Q: The target is an EfeO-type cupredoxin-like domain-containing protein: MFTSVRSAPMTRLAAVLASAALTLTVGAPAAMATPQVPAGTSGTVAVPVREGSFFIALPRHGFRAGTVNFRIKNVGWHRHALSVAGPGVRSTSAVMPPGGRTSLTVALKKGRYLLWCPVDHHRQRGMWTWIWVR

The starting design is a 63-residue minibinder: PWSEYFEVLEDIFEELVAMMTPEQKELMEALQEKYGMAGAKKISDLTDEQTEILFRMMKGFEQ

In silico complex, binder last:
């Protein structure tokens, strides 16, 4: 039996107050992102990802279409992994023990991608984020 | 192909709403109306701009 949550999940949702600290701060590309980008092709771009309990930290949230190698380090005390879904991608990394590392290579297309940890109920604890690809 | 993206995003949204206080739910609804989301029946109905606003709202609430 369910309560009256009738309308479509998005139709009538309660408001969330987000302070001006809503920083979709587009981090400048780091270290090795000085590129001479060849015509029509992006080489594989390494992106460091740190995962802890219960967060996914990225150096930036904006990307260009192309192949990305997420280099993931578990800096927390729980097991973690990374799932990525969006245009042309539905991939999940190996699970990392505390202190572990893994990587996940995906070919990103223009669009939105959702990133989350699929381990246990970590997503429900807020272990998710998104990226935009142009 | 894309259904998993929308399924997971809808789940995240519903799980977040389930943890909101009544006051937070009222605020979420008011913001959705302010940004033109009140007529959307699913997340895929939103424009790119509206979707970005929704993501910011959801993350702001978790903090």
């Amino acid at each position: 039996m369910f309560t009256s949550v009738r309308s479509a999940p998005m139709t009538r949702l309660a408001a969330v107050l987000a302070s001006a600290a809503l920083t979709l701060t587009v981090g400048a590309p780091a270290a090795m992102a000085t590129p001479q980008v060849p015509a029509g092709t992006s080489g594989t771009v390494a992106v460091p990802v740190r995962e802890g309990s219960f967060f996914i930290a990225l150096p930036r949230h904006g990307f260009r279409a192309g192949t990305v190698n997420f280099r993931i380090k578990n800096v927390g005390w729980h097991r973690h992994a990374l799932s990525v879904a969006g245009p042309g991608v539905r991939s999940t990394s190996a699970v990392m023990p505390p202190g572990g590392r893994t990587s996940l290579t995906v070919a990103l297309k223009k669009g939105r991608y959702l990133l989350w940890c699929p381990v246990d109920h970590h997503r429900q604890r807020g272990m998710w984020t998104w990226i935009w690809v142009r | 192909p894309w259904s998993e993206y929308f399924e997971v995003l809808e789940d995240i949204f519903e799980e977040l709403v389930a943890m909101m206080t009544p006051e937070q739910k009222e605020l979420m609804e008011a913001l959705q109306e302010k940004y033109g989301m009140a007529g959307a029946k699913k997340i895929s109905d939103l424009t790119d701009e509206q979707t970005e606003i929704l993501f910011r709202m959801m993350k702001g609430f978790e903090q």

A: All the structures and binding outcomes here are computed predictions, not measurements.

Q: With the starting design as the reference, would swapping it for the E4I+V8F candidate improve binding?

A: No, it is a predicted setback. In the reference's first helix, Glu4 forms a salt bridge with target Arg90, and Val8 rests against target Leu114, Trp116 and Arg123. The candidate cannot be placed reliably. Losing the charge pair or crowding the valine's site could be responsible.

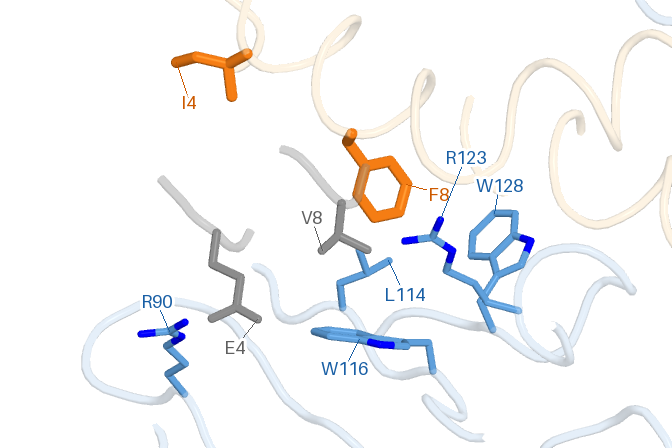
E4I+V8F is overlaid on the reference pose near target Arg90, Leu114, Trp116 and Arg123, with old side chains gray, new ones orange and target residues blue. These views use one predicted model apiece and draw its polar contacts as dashes; some don't hold up in repeat predictions, and the text doesn't count them.

Q: How does E4K+L9S affect binding strength?

A: Predicted binding strength decreases. Binder Glu4 pairs with target Arg90, and binder Leu9 lies against target Leu114. The new pose is uncertain, but lysine may repel the arginine, and serine offers little for a hydrophobic contact.

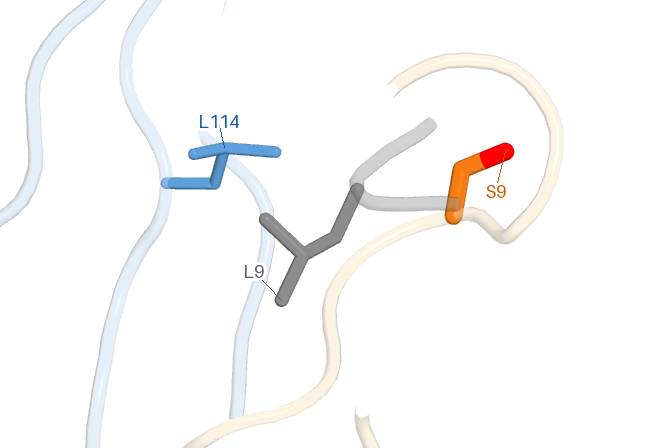
L9S is overlaid on the reference pose beside target Leu114.

Q: What does Y5F+D11E do to affinity?

A: It raises predicted affinity, and this candidate becomes the reference. Binder Phe5 keeps the tyrosine's packing against target Arg112, Tyr113 and Leu114, but gives up the Ala85 contact and the hydrogen bond to Arg112. Binder Asp11 only grazes target Arg123, whereas the longer Glu11 forms a salt bridge with it. As the pose shifts, binder Met19 meets target Gln124 and binder Asp48 packs against target Arg112, while binder Glu15 loses its hydrogen bond to Gln124. Neither change can take the credit alone.

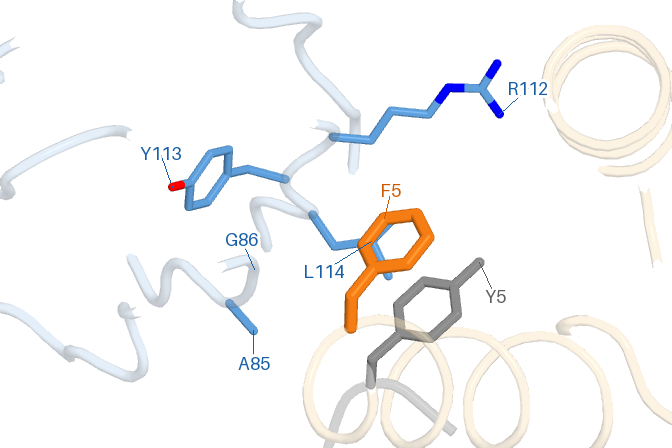
Y5F is shown with target Ala85, Arg112, Tyr113 and Leu114.

Q: Would T47V improve on this new reference?

A: No, a large setback is predicted. Binder Thr47 sits in a loop and hardly reaches target Arg112, and the candidate has no dependable pose, so contacts don't explain the loss. The threonine's hydroxyl may stabilize the start of the third helix, which valine cannot do.

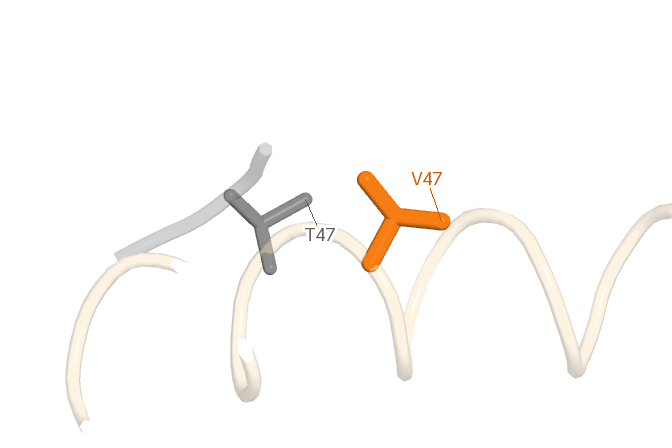
T47V is overlaid on the reference pose, with no target residue close enough to draw.

Q: What is the impact of E14F+K25Y on binding strength?

A: Computed binding strength falls sharply. Binder Glu14 has no lasting target contact, and Lys25, in the second helix, only brushes target Met10. The candidate's placement is unresolved. Replacing charges with aromatic rings may disturb the binder itself, but the contacts offer no explanation.

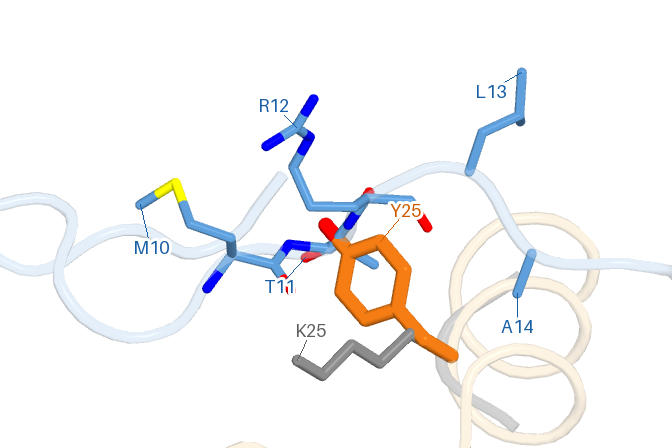
K25Y is overlaid on the reference pose near target Met10 through Ala14.

Q: What happens to affinity with E14L+E52W?

A: Predicted affinity drops. Binder position 14 still has no steady partner. In the third helix, Glu52 both packs against and hydrogen bonds to target Trp130 and Trp132, while binder Trp52 keeps only the packing, in a shifted pose. The lost bonds may matter, though Leu14 could contribute too.

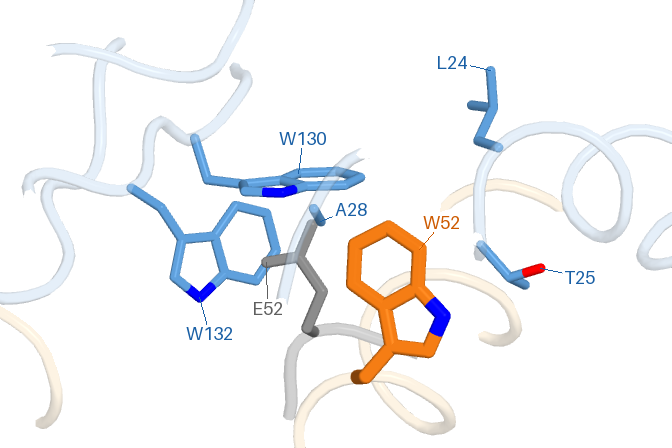
E52W is shown with target Trp130 and Trp132.

Q: Would K25F+M58F be a step up from the reference?

A: No, it is modelled as a large step down. Binder Lys25 scarcely meets target Met10, but Met58, in the third helix, leans on target Trp128. No trustworthy pose emerges. A rigid ring may fit poorly where methionine can flex, or the second helix may tolerate an aromatic at position 25 badly.

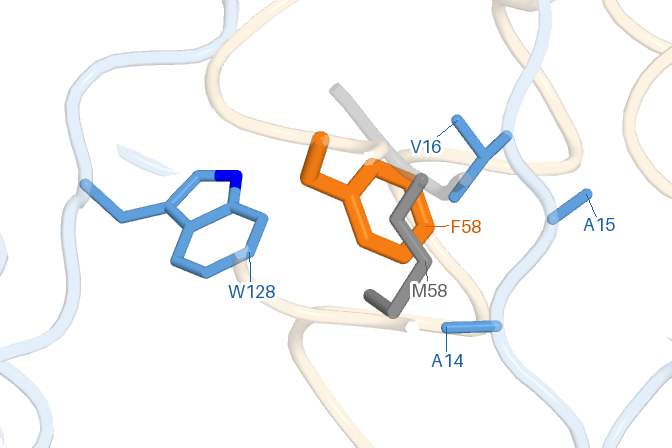
M58F is shown with target Ala14, Ala15, Val16 and Trp128.

Q: How does binding strength respond to E14P+F55M?

A: It decreases greatly in the prediction. Binder Glu14 makes no steady contact, while binder Phe55 lies against target Trp128 and Trp130. The candidate's own contacts are uncertain. Proline tends to break helices and methionine alters the packing, and this pair alone cannot separate those effects.

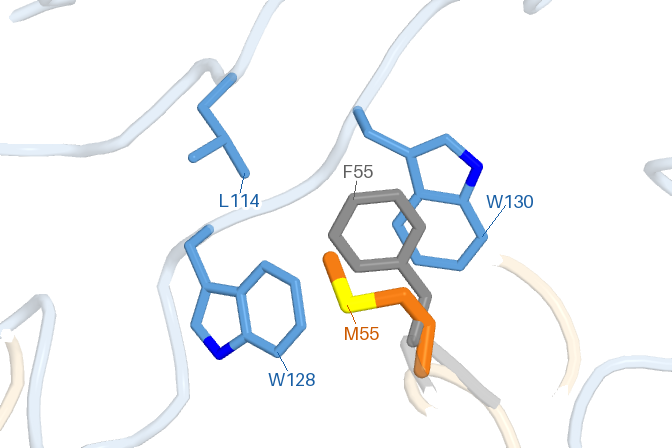
F55M is overlaid on the reference pose near target Leu114, Trp128 and Trp130.

Q: What does F5S do to affinity?

A: It lowers predicted affinity steeply. The ring of binder Phe5 covers target Arg112, Tyr113 and Leu114, and with serine there the binder has no convincing placement. A small polar side chain probably cannot replace that broad packing surface.

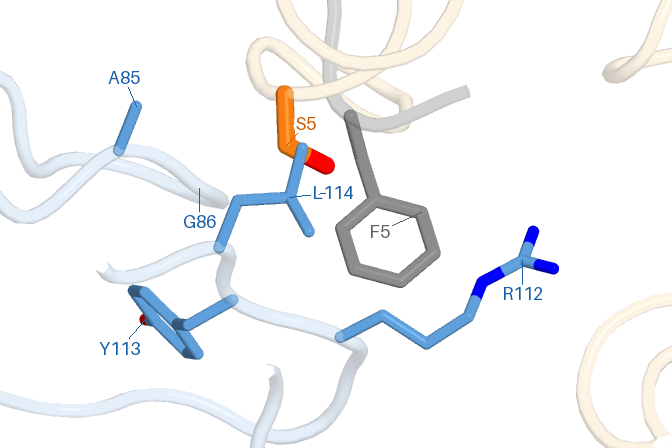
F5S is shown with target Arg112, Tyr113 and Leu114.

Q: Would swapping the reference for F55M alone improve binding?

A: Yes, a large improvement is predicted, and this becomes the reference. Binder Met55 packs against target Trp128 and Trp130, as the phenylalanine does. The pose shifts, bringing binder Glu4, Leu27 and Arg56 against target Gly86, Val16 and Trp130, respectively. The flexible chain may let the binder settle better against the tryptophans. This also points to Pro14 as the problem in E14P+F55M.

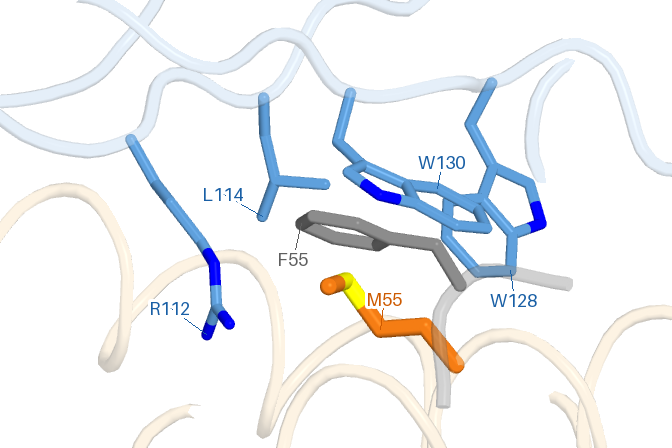
F55M is shown with target Arg112, Leu114, Trp128 and Trp130.

Q: What effect does L9K+E23Q have on binding strength?

A: Expected binding strength falls a long way. Binder Leu9 contacts target Leu114, while Glu23, in the second helix, only skims target Ala14 and Ala15. The new pose is unreliable. A charge at a hydrophobic contact seems the likelier cause, consistent with the loss for E4K+L9S, though neither candidate isolates position 9.

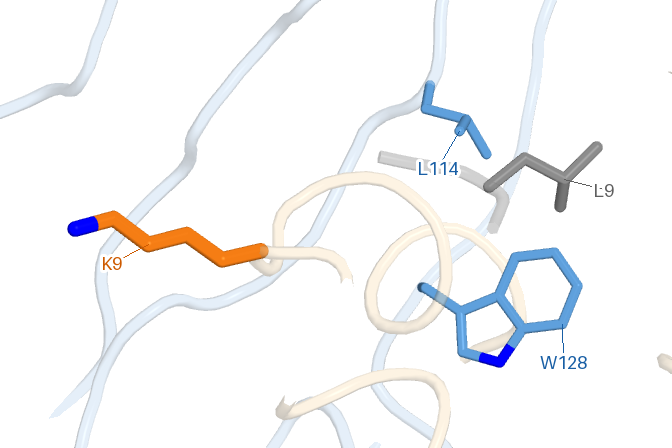
L9K is overlaid on the reference pose beside target Leu114 and Trp128.

Q: Where does F5W+M58F leave affinity?

A: Far lower, by prediction. Binder Phe5 fits against target Arg112, Tyr113 and Leu114, and binder Met58 against target Trp128. Both replacements are bulkier and may crowd these sites, but there is no firm pose to confirm it. M58F now appears in two poorly ranked candidates, each time with another change.

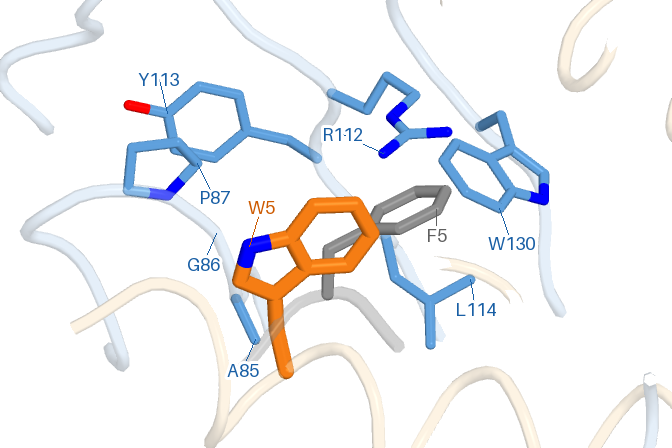
F5W is shown with target Arg112, Tyr113, Leu114 and Trp130.

Q: Would I12Y+K59G serve better than the reference?

A: No, it is a major predicted setback. Binder Ile12 nestles among target Leu114, Arg123 and Trp128. Binder Lys59 hydrogen bonds to the backbone of target Gly126 and Trp128 and lies along Trp128 and Trp130. The candidate's arrangement is unclear. Tyrosine may be too large, while glycine removes the lysine side chain and could loosen the helix.

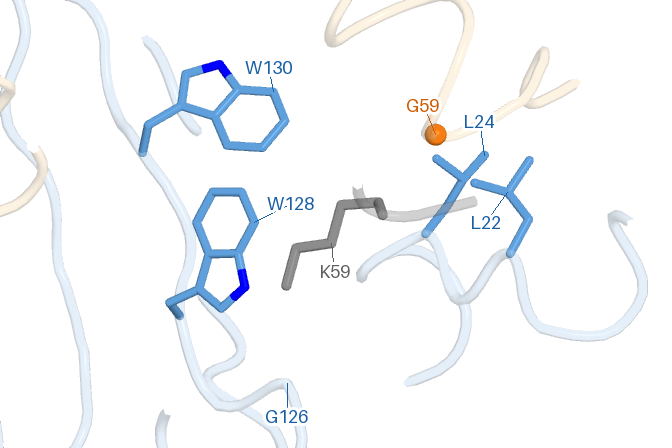
K59G is overlaid on the reference pose near target Gly126, Trp128 and Trp130.

Q: How does P1D+W2Q affect binding strength?

A: Predicted binding strength increases, and both changes enter the reference. Neither Pro1 nor Trp2, in the binder's opening loop, holds a steady contact. Asp1 only grazes target Pro87, but Gln2 packs against target Gly111 and hydrogen bonds to target Arg112, including its backbone. Binder Glu7 also gains a salt bridge with target Arg90. These polar contacts plausibly help, although neither change is isolated.

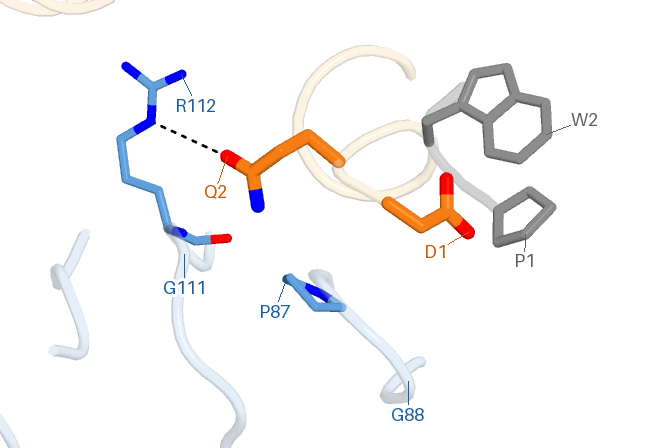
P1D+W2Q is shown with target Pro87, Gly88, Gly111 and Arg112.

Q: What does Q2N+F13Y do to affinity?

A: Nothing meaningful; predicted affinity holds steady and the reference stays. In a shifted pose, the shorter binder Asn2 loses the glutamine's hydrogen bonds and only brushes target Pro87, Gly111 and Arg112. Binder Tyr13 meets target Phe2, as Phe13 does. The bonds from Gln2 may be dispensable, or the tyrosine may offset their loss.

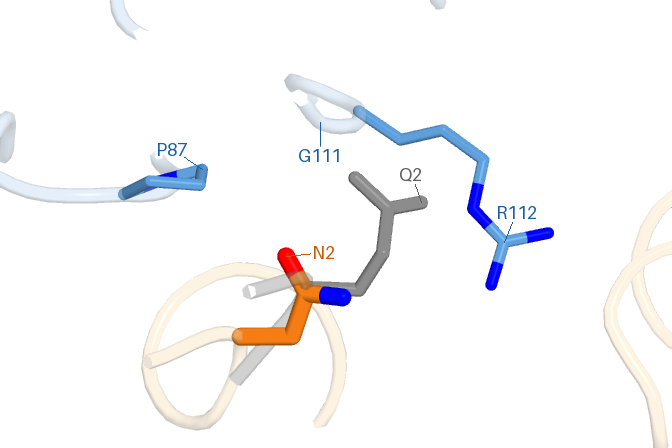
Q2N is shown with target Pro87, Gly111 and Arg112.

Q: Would trading the reference for F5D+R56Y be an improvement?

A: No, predicted binding is far worse. Binder Asp5 forms a salt bridge with target Arg112 and still touches Leu114, but lacks the ring's packing against Arg112 and Tyr113. Binder Tyr56 keeps the arginine's contact with target Trp130 and adds Gly27 and Ala28. Binder Gln2, Glu4 and Met19 lose their packing against target Gly111, Ala85 and Gln124, respectively. Together with F5S, this suggests that a charge pair is a poor substitute for the ring, though Tyr56 may share the blame.

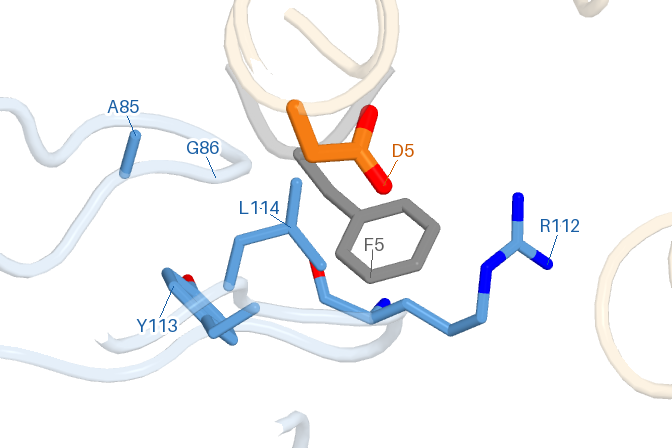
F5D is shown with target Arg112, Tyr113 and Leu114.

Q: What is the impact of E62Q on binding strength?

A: Computed binding strength is essentially unaffected, so the reference stands. Near the end of the binder's third helix, both Glu62 and Gln62 hydrogen bond to and pack against target Trp128, despite a shift in pose. The negative charge appears unnecessary.

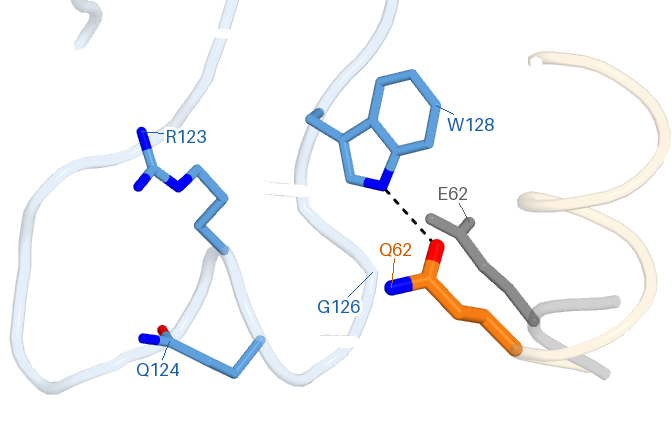
E62Q is shown with target Arg123, Gln124, Gly126 and Trp128.

Q: What happens to affinity with Q32L?

A: Predicted affinity stays about level, and the change is not kept. Gln32, in the binder's second helix, hardly touches target Phe2, whereas Leu32 rests against target Leu13. The pose moves and binder Gln2 loses its packing against target Gly111, so gain and loss may cancel.

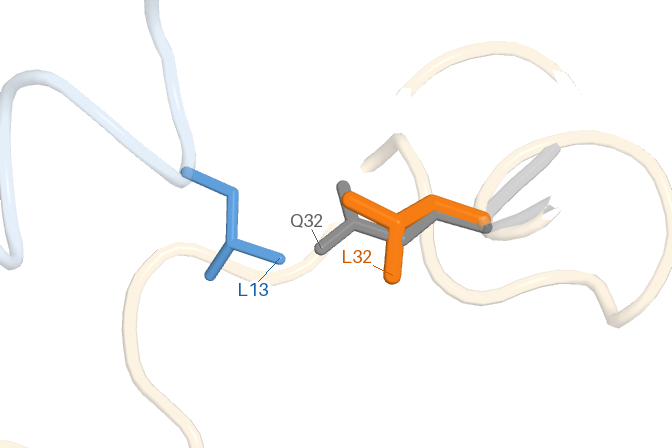
Q32L is shown beside target Leu13, with the reference overlaid on the new pose.

Q: Would L46W improve on the reference?

A: No, it is a predicted setback. Leu46, in a binder loop, packs against target Phe2, while Trp46 finds no steady partner. The pose shifts and binder Phe13 picks up target Met10, apparently without making up the difference. Tryptophan may be too bulky for the leucine's place.

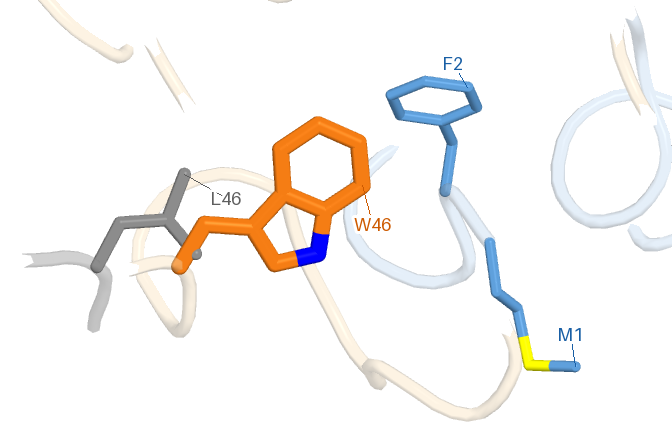
L46W is shown with target Met1 and Phe2.

Q: Which design comes out best overall?

A: The one carrying P1D+W2Q+Y5F+D11E+F55M. It is predicted to bind far better than the start, with a confidently modelled interface: DQSEFFEVLEEIFEELVAMMTPEQKELMEALQEKYGMAGAKKISDLTDEQTEILMRMMKGFEQ

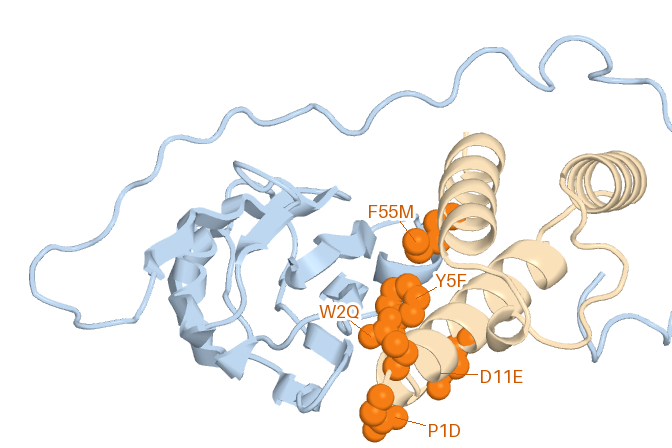
The whole final complex is shown with the target pale blue, the binder pale orange and the side chains that differ from the start as orange spheres.

Q: What does this target want from a binder?

A: The predictions favor a hydrophobic core of well-matched size. On the binder's first helix, Phe5 lays a ring over target Arg112, Tyr113 and Leu114, while aliphatic Val8, Leu9 and Ile12 gather around Leu114. On the third helix, flexible Met55 and long Lys59 meet target Trp128 and Trp130, with binder Met58 also against Trp128. Methionine at 55 has the clearest individual support.

Around that core, the favored design is polar. Binder Glu4 and Glu7 pair with target Arg90, binder Glu11 and Glu15 with target Arg123, and binder Asp48 with target Arg112. Binder Gln2, Glu52 and Glu62 add hydrogen bonds, and glutamine does about as well at 62.

The predictions disfavor serine at binder position 5, proline at 14, tryptophan at 46 and valine at 47, so even positions with little target contact deserve care. With less certainty, because the changes come in pairs, they also argue against polar residues at 9, larger rings at 5, aromatics at 8, 12, 25 or 58, and giving up Glu4, Glu52 or Lys59.